Substitutions in a minibinder against an Acidobacteriota PTS EIIA type-4 domain-containing protein

Target sequence: MTIPVLIVSHGELAQRLLESAHAISGQDHDTCPVPIHALCVDWRADAGEAADLIEARVRRLDEEHGEGVLILTQMFGDTPCNSALRASGAANAAVVTGVNLPMVLSLCCGAPDLDLPDLADWIWSNGRRSIQLAASGSSPQPE

Starting binder, 63 residues: SKKSYEQFSFLVRFIASLYGIDDDELLQRIVDEVYAEVGDDQERIQKAYKALQVVFEEIAEAN

A model of the two together, with the target as the first chain:
């Protein structure tokens, strides 16, 4: 069984990340080995409305799949994150913040068979490991 | 196909990078050998990604 992933963001960030990962991997909704969904929260929605939407989506996904839901959000402490944390307290979900394109791409390539807490740790690790200082801009080395 | 090969090569190298593996000669051999077996078969390609993640994780843990 596969744990579904819900990307939650303000605006269209979640949708654009998912579209980019699909384009890079050559996957789509039907071929991606992980069910990945985007939920874009209206900038005008209040926190309660956002939390209700997230919770409803998590419950539906968990009913469909039965092994919990992994929520990926943008920034720790912003409205989508706080709403996701509130929803995770009422539903079977884990929350990882700081979603980036490599995290979503790694899911499109296939996640290992892990339970929800371990999958959350795996994605959290991938998110951090994917960020590299590729060119530091340091001064020339001493002779 | 050329496009499918280039995508497979990129994604294998992306997966390897998550485990700190950047040996170009090794990765090129892995890409060529695995692609020769799986070709453009999407199901086999997906299985290859999963298998390679396990291998790369073991290499990383051995270091």
């Amino acid at each position: 069984m596969t744990i579904p992933v819900l990307i939650v963001s303000h605006g269209e960030l979640a949708q654009r990340l998912l579209e980019s990962a699909h384009a890079i991997s050559g996957q789509d909704h039907d071929t991606c080995p992980v069910p990945i969904h985007a939920l874009c929260v209206d900038w005008r929605a209040d926190a309660g409305e956002a939390a209700d939407l997230i919770e409803a989506r998590v419950r539906r996904l968990d009913e469909e799949h039965g092994e919990g839901v992994l929520i990926l959000t943008q920034m720790f402490g912003d409205t989508p994150c706080n709403s996701a944390l509130r929803a995770s307290g009422a539903a079977n979900a884990a929350v990882v913040t700081g979603v980036n394109l490599p995290m979503v791409l790694s899911l499109c390539c296939g996640a290992p068979d892990l339970d929800l807490p371990d999958l959350a740790d795996w994605i959290w690790s991938n998110g951090r490991r994917s960020i590299q200082l590729a060119a530091s801009g340091s001064s020339p080395q001493p002779e | 196909s050329k496009k499918s090969y280039e995508q497979f090569s990129f994604l294998v190298r992306f997966i390897a990078s998550l485990y700190g593996i950047d040996d170009d000669e090794l990765l090129q051999r892995i890409v060529d050998e695995v692609y020769a077996e799986v070709g453009d078969d999407q199901e086999r390609i997906q299985k290859a990604y999963k298998a390679l993640q396990v291998v790369f994780e073991e290499i990383a843990e051995a270091n």

All structures and effects described here come from computational prediction, not from measurement.

Round 1. L18F/Y19H underperforms the starting design in silico. In that design, the first reference, both residues lie in helix 1: L18 rests against target S130 and hydrogen-bonds through its backbone to target R129, while Y19 lies against the same arginine. The variant has no reliable placement on the target. A bulkier residue at 18 or a smaller ring at 19 could be responsible.

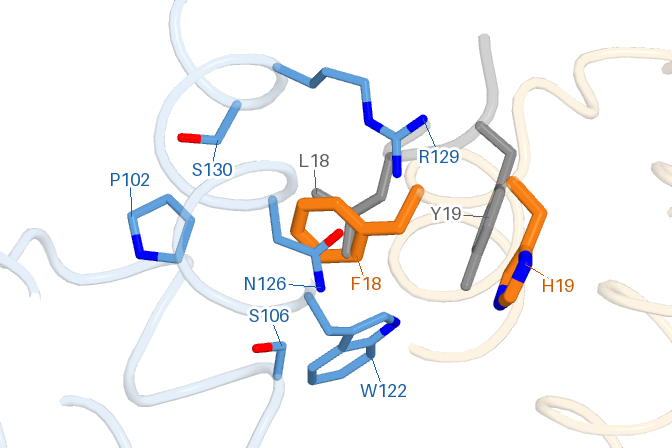
L18F/Y19H near target N126, R129 and S130, with old side chains in gray, new ones in orange and target residues in blue. Each close-up shows one of several predicted models, with close polar atoms joined by dashes; the text goes by what most predictions agree on, which may be fewer bonds.

Round 2. L11V comes out ahead in the prediction and becomes the reference. In helix 1, leucine reaches target S25, L105 and C109, whereas the shorter valine touches I24. Binder L18 trades target S130 for S106 and G110, and binder Q7 gains packing on target I24, while binder Y19 and Q46 lose their contacts with target R129 and P33. The benefit may come from this wider resettling rather than from valine's own contact.

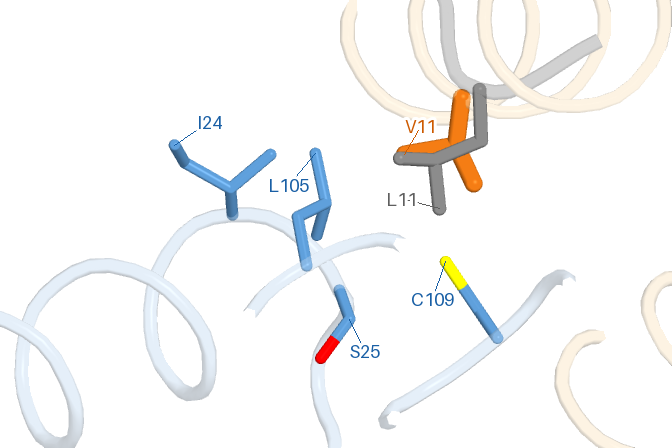
L11V with target I24, S25, L105 and C109.

Round 3. I15V/L18A/Q46L is predicted to weaken binding sharply. In the reference, I15 covers target C109 and G110, and L18 sits among target S106, G110, W122 and N126. Q46, in helix 3, hydrogen-bonds to the target's G26 backbone. Trimming two hydrophobic side chains and removing an amide could each be costly, but the variant docks too uncertainly to say which matters.

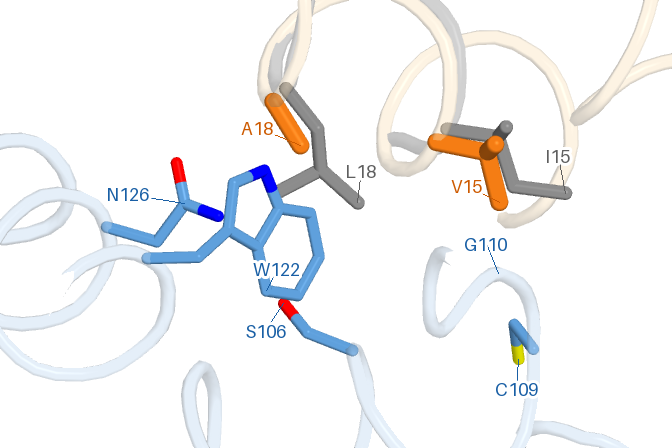
L18A and I15V with target S106, C109, G110, W122 and N126.

Round 4. Q7L/L18Q/Q42H falls far behind in the prediction. Q7 in helix 1 and Q42 in helix 3 normally hydrogen-bond to the backbone of target I24 and G26, respectively. A leucine side chain cannot make such a bond, and glutamine at 18 puts a polar group where leucine meets target W122. Both are plausible penalties, though no dependable complex emerges to check them against.

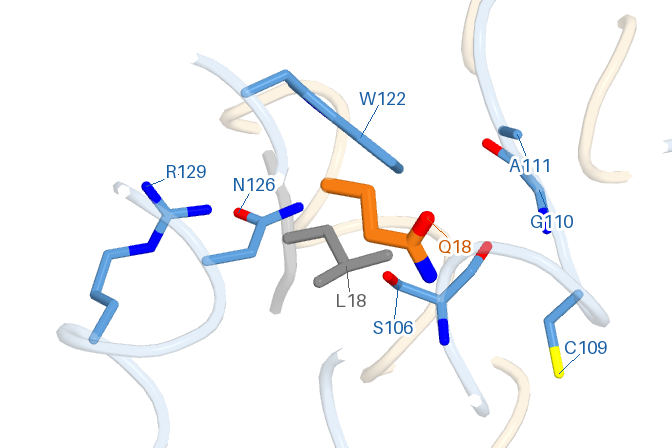
L18Q with target S106, G110, W122 and N126.

Round 5. With F10V/L18F/Q46E, the binder underperforms badly in silico. Valine shrinks the helix 1 side chain that covers target I24, phenylalanine enlarges position 18, and glutamate puts a charge where Q46 bonds to the target's G26 backbone. The binding mode is again unresolved. L18F has now featured in two losing variants, but never alone.

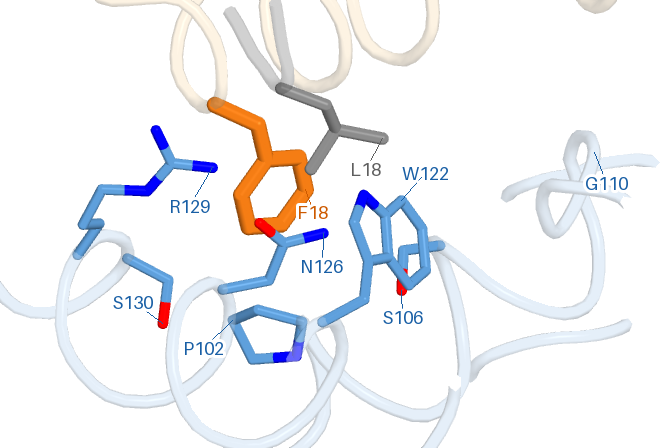
L18F with target S106, G110, W122 and N126.

Round 6. V11L/Y49L/Q53W outperforms the reference by a wide margin in silico and replaces it. The binder shifts on the target. In helix 3, Q53 had touched target G110 and A111, while W53 lies against S106, W122 and N126 and hydrogen-bonds to the C109 backbone. Tryptophan offers both a broad ring surface and an NH donor, which probably suits this partly aromatic, partly polar patch. Position 49, also in helix 3, moves from target S25 to C109, and the restored L11 contacts both. Binder L18 and Y19 now lie against target R129, although binder Q7, F14 and I15 each lose some packing. W53 is a tempting explanation, but the gain belongs to the combination.

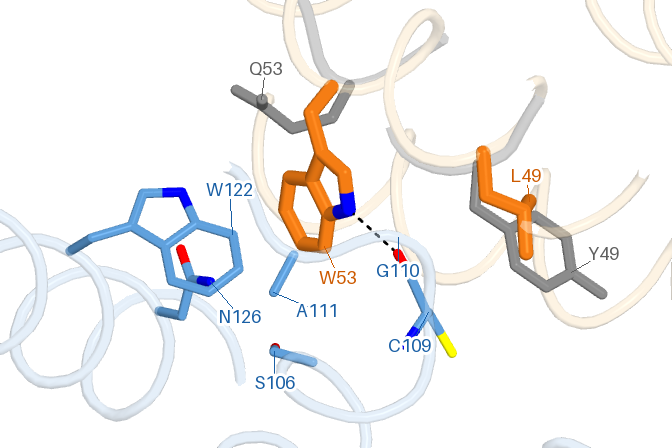
Q53W and Y49L, with the old binder laid onto the new pose, beside target S106, C109, W122 and N126.

Round 7. F14A/Q46A comes out far behind in the prediction. F14, in helix 1, covers the hydrophobic target pair P102 and L105, and Q46 now hydrogen-bonds to the backbone of target C108 and G110. Alanine can supply neither the ring nor the amide, which may be why the binder finds no convincing position.

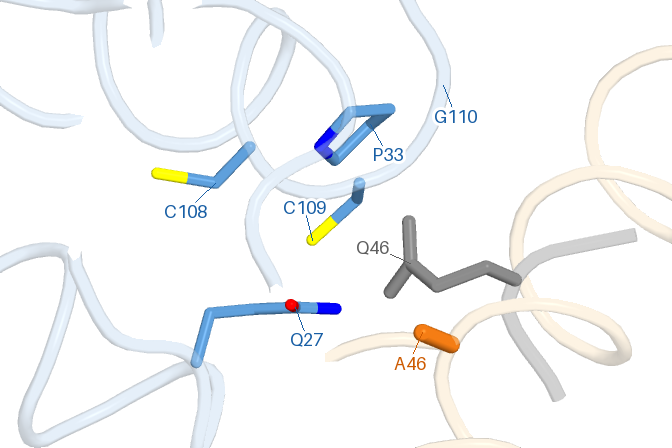
Q46A with target Q27, C108, C109 and G110.

Round 8. The prediction for F10M/L11M/Q42F is weaker binding. M10 only grazes target I24, where phenylalanine made firm contact, while M11 keeps leucine's partners, target S25 and C109. F42 lies against target Q27, T31 and P33 but gives up the hydrogen bond to Q27. Binder Q7 also switches its bond from the target's I24 backbone to that of A23. New contacts elsewhere apparently do not make up for these losses.

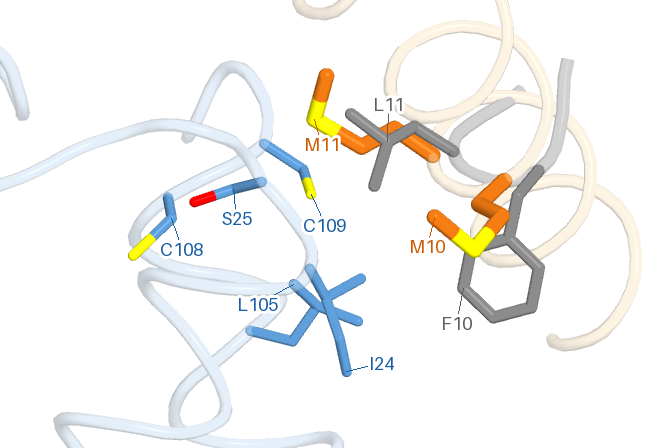
L11M and F10M with target I24, S25 and C109.

Round 9. L49T underperforms in silico. Leucine's packing on target C109 gives way to a hydrogen bond between threonine and the target's G110 backbone. Since this substitution stands alone, it suggests that nonpolar coverage of the cysteine is worth more here than an extra polar contact.

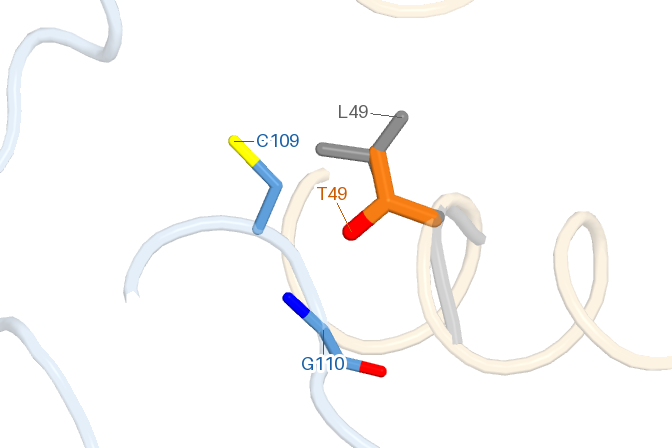
L49T with target C109 and G110.

Round 10. L49S likewise comes out behind in the prediction. Serine still touches target C109, but with a much smaller, polar side chain, and binder Q46 loses its packing on target Q27. Together with the threonine result, this points to a preference for leucine's hydrophobic bulk.

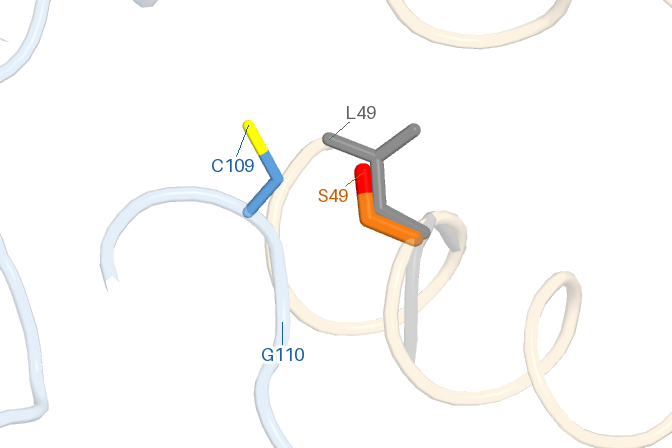
L49S with target C109 and G110.

Round 11. K50Q/W53F is predicted to weaken binding greatly. K50, in helix 3, forms a salt bridge with target D113, which neutral glutamine replaces with a hydrogen bond to the target's A111 backbone. F53 still reaches target S106 and W122 and touches C109, but it loses N126 and has no NH to bond to the C109 backbone. Binder L18 and Q42 also lose their hydrogen bonds to target R129 and Q27. Either the missing charge or the smaller ring could drive the decline.

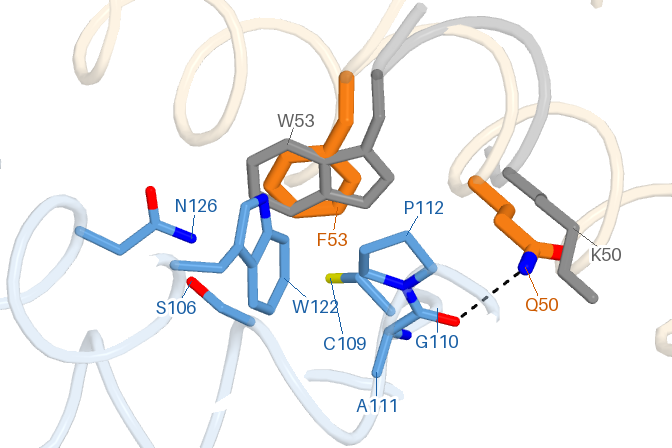
W53F and K50Q with target S106, C109, A111, W122 and N126.

Round 12. F14M/I15V/Q46I heavily underperforms the reference in silico. I15 is by now only in glancing contact with target C109, so the likelier costs are removing the ring from target P102 and L105 and removing the amide that bonds to target C108 and G110. That remains an inference, as the variant cannot be placed with confidence.

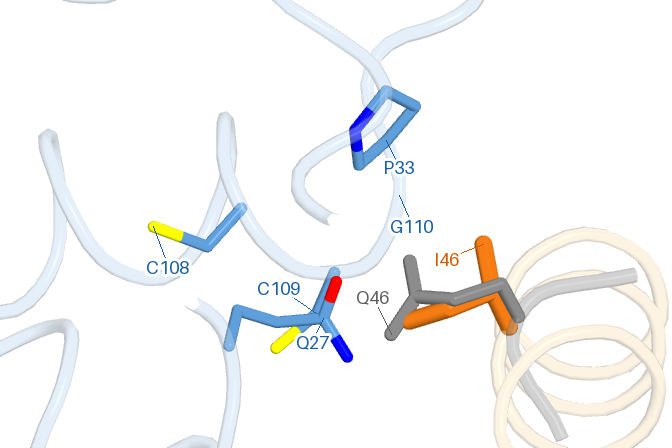
Q46I with target Q27, C108, C109 and G110.

Round 13. L11G/F14V/L18M lands well behind in the prediction, by a large margin. These substitutions alter the face of helix 1 that runs from target S25 and C109, past P102 and L105, to N126, R129 and S130. Glycine removes a side chain and tends to destabilize helices, valine is much smaller than phenylalanine, and methionine is more flexible than leucine. With no trustworthy arrangement of the two chains, their effects cannot be separated.

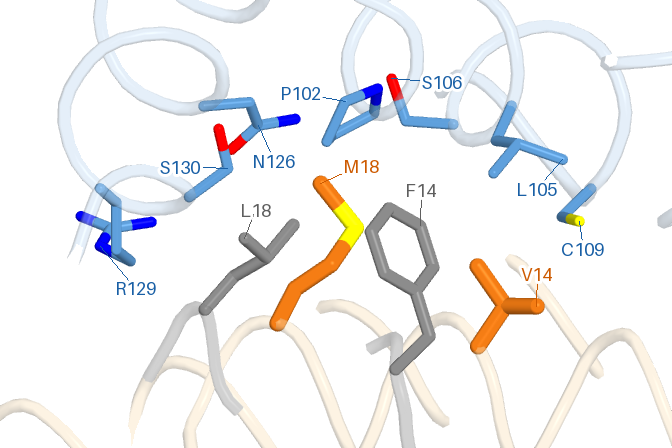
L18M and F14V with target P102, L105, N126, R129 and S130.

Round 14. For Q7N/Q42I, binding is predicted to be much weaker. Asparagine is one methylene shorter than glutamine and merely brushes target I24, S25 and G26, without the bond to the I24 backbone. I42 cannot hydrogen-bond to target Q27 and hardly meets it or T31. The pattern suggests that position 7 needs reach and position 42 needs a polar group.

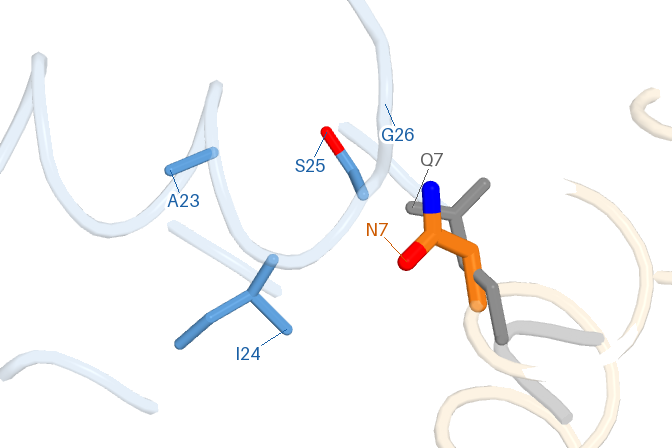
Q7N with target I24, S25 and G26.

Round 15. Q7R/Q42N outperforms the reference in silico and is carried forward. Arginine keeps the hydrogen bond to the target's I24 backbone and adds packing against S25 and G26. N42, though shorter than glutamine, still bonds to target Q27. The added contacts make R7 the likelier contributor, but neither substitution is tested alone.

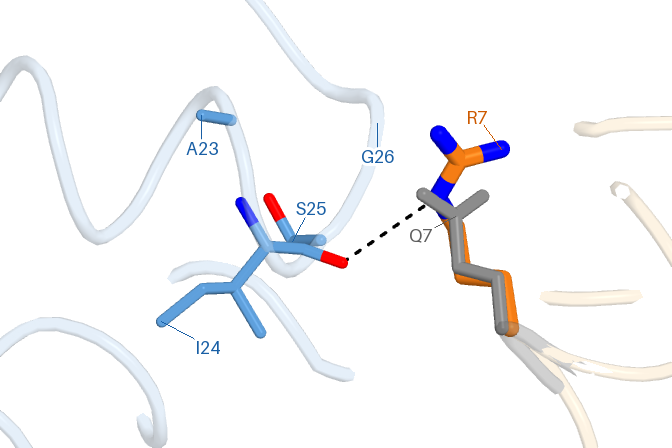
Q7R with target I24, S25 and G26.

Round 16. K50Q/W53F, applied to the new reference, comes out far behind in the prediction once more. Q50 contacts target G110, A111 and P112 but cannot keep the salt bridge to D113. F53 again lacks the N126 contact and the bond to the C109 backbone. Here binder Q46 also exchanges its bonds to target C108 and G110 for one to Q27. The secondary changes differ from round 11, so the shared losses at 50 and 53 are the more persuasive explanation.

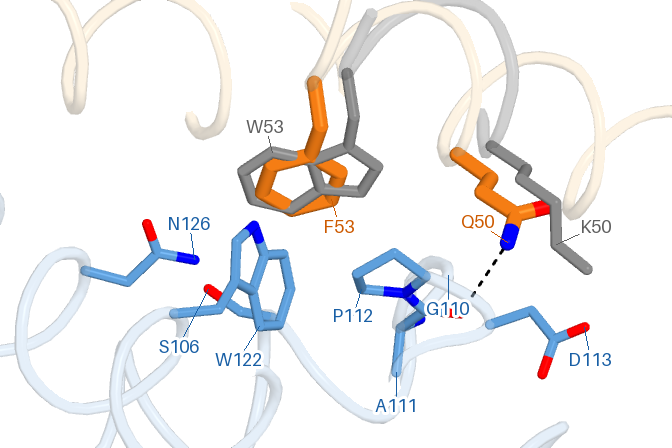
W53F and K50Q with target S106, A111, D113, W122 and N126.

Round 17. Y19E on its own is predicted to weaken binding substantially. Tyrosine lies against target R129, and glutamate forms a salt bridge with it instead. Complementary charges look attractive, but an exposed salt bridge competes with water, and an aromatic ring covering the arginine may be worth more. The contacts alone do not explain the size of the drop.

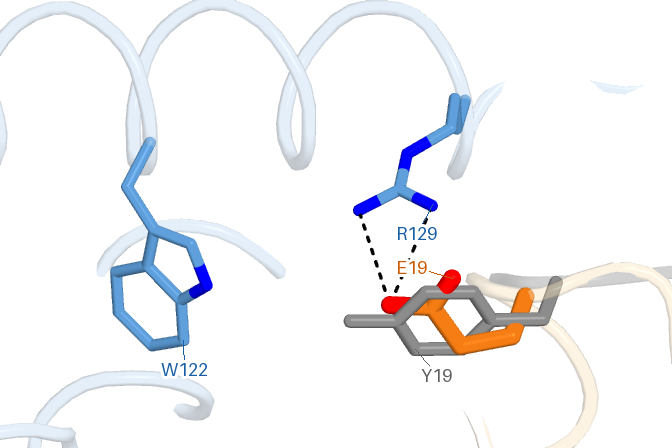
Y19E with target W122 and R129.

The best design overall is the reference from round 15, which carries Q7R/Q42N/Y49L/Q53W, with position 11 back at leucine. It far outperforms the starting design in silico, and its interface is modelled with confidence.

Final binder: SKKSYERFSFLVRFIASLYGIDDDELLQRIVDEVYAEVGDDNERIQKALKALWVVFEEIAEAN

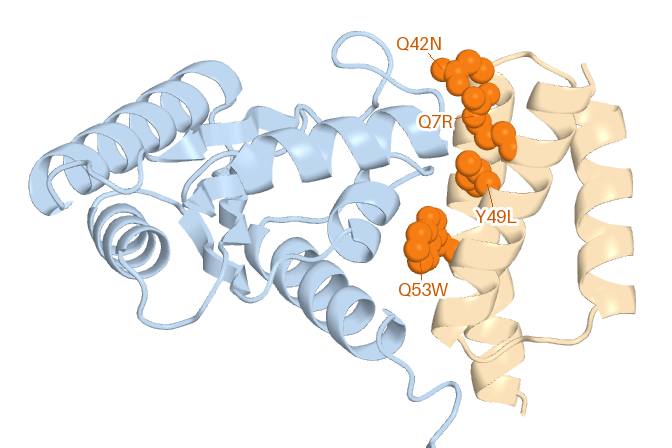
The final complex, with the target in pale blue, the binder in pale orange and side chains that differ from the start as orange spheres.

For this target, the predictions favor a hydrophobic face on binder helix 1: F10 on target I24, L11 on S25 and C109, F14 on P102 and L105, and L18 and Y19 around R129. Position 11 has some latitude, since valine comes out ahead before the pose shifts. On helix 3, they favor leucine at 49 against target C109, and tryptophan at 53 against S106, W122 and N126, with its hydrogen bond to C109.

Around that packing, the predictions favor well-placed polar groups: a long donor such as arginine at binder position 7 for the target's I24 backbone, an amide at 42 for Q27, glutamine at 46 for the C108 and G110 backbone, and lysine at 50 for D113.

The clearest things to avoid, each tested alone, are serine or threonine at 49 and glutamate at 19. Replacing binder F10, F14, L18 or Q46, or K50 and W53 together, also fares poorly in the predictions, though that evidence comes only from combined substitutions. At 19 and 49, a new salt bridge or hydrogen bond does not repay the packing it displaces.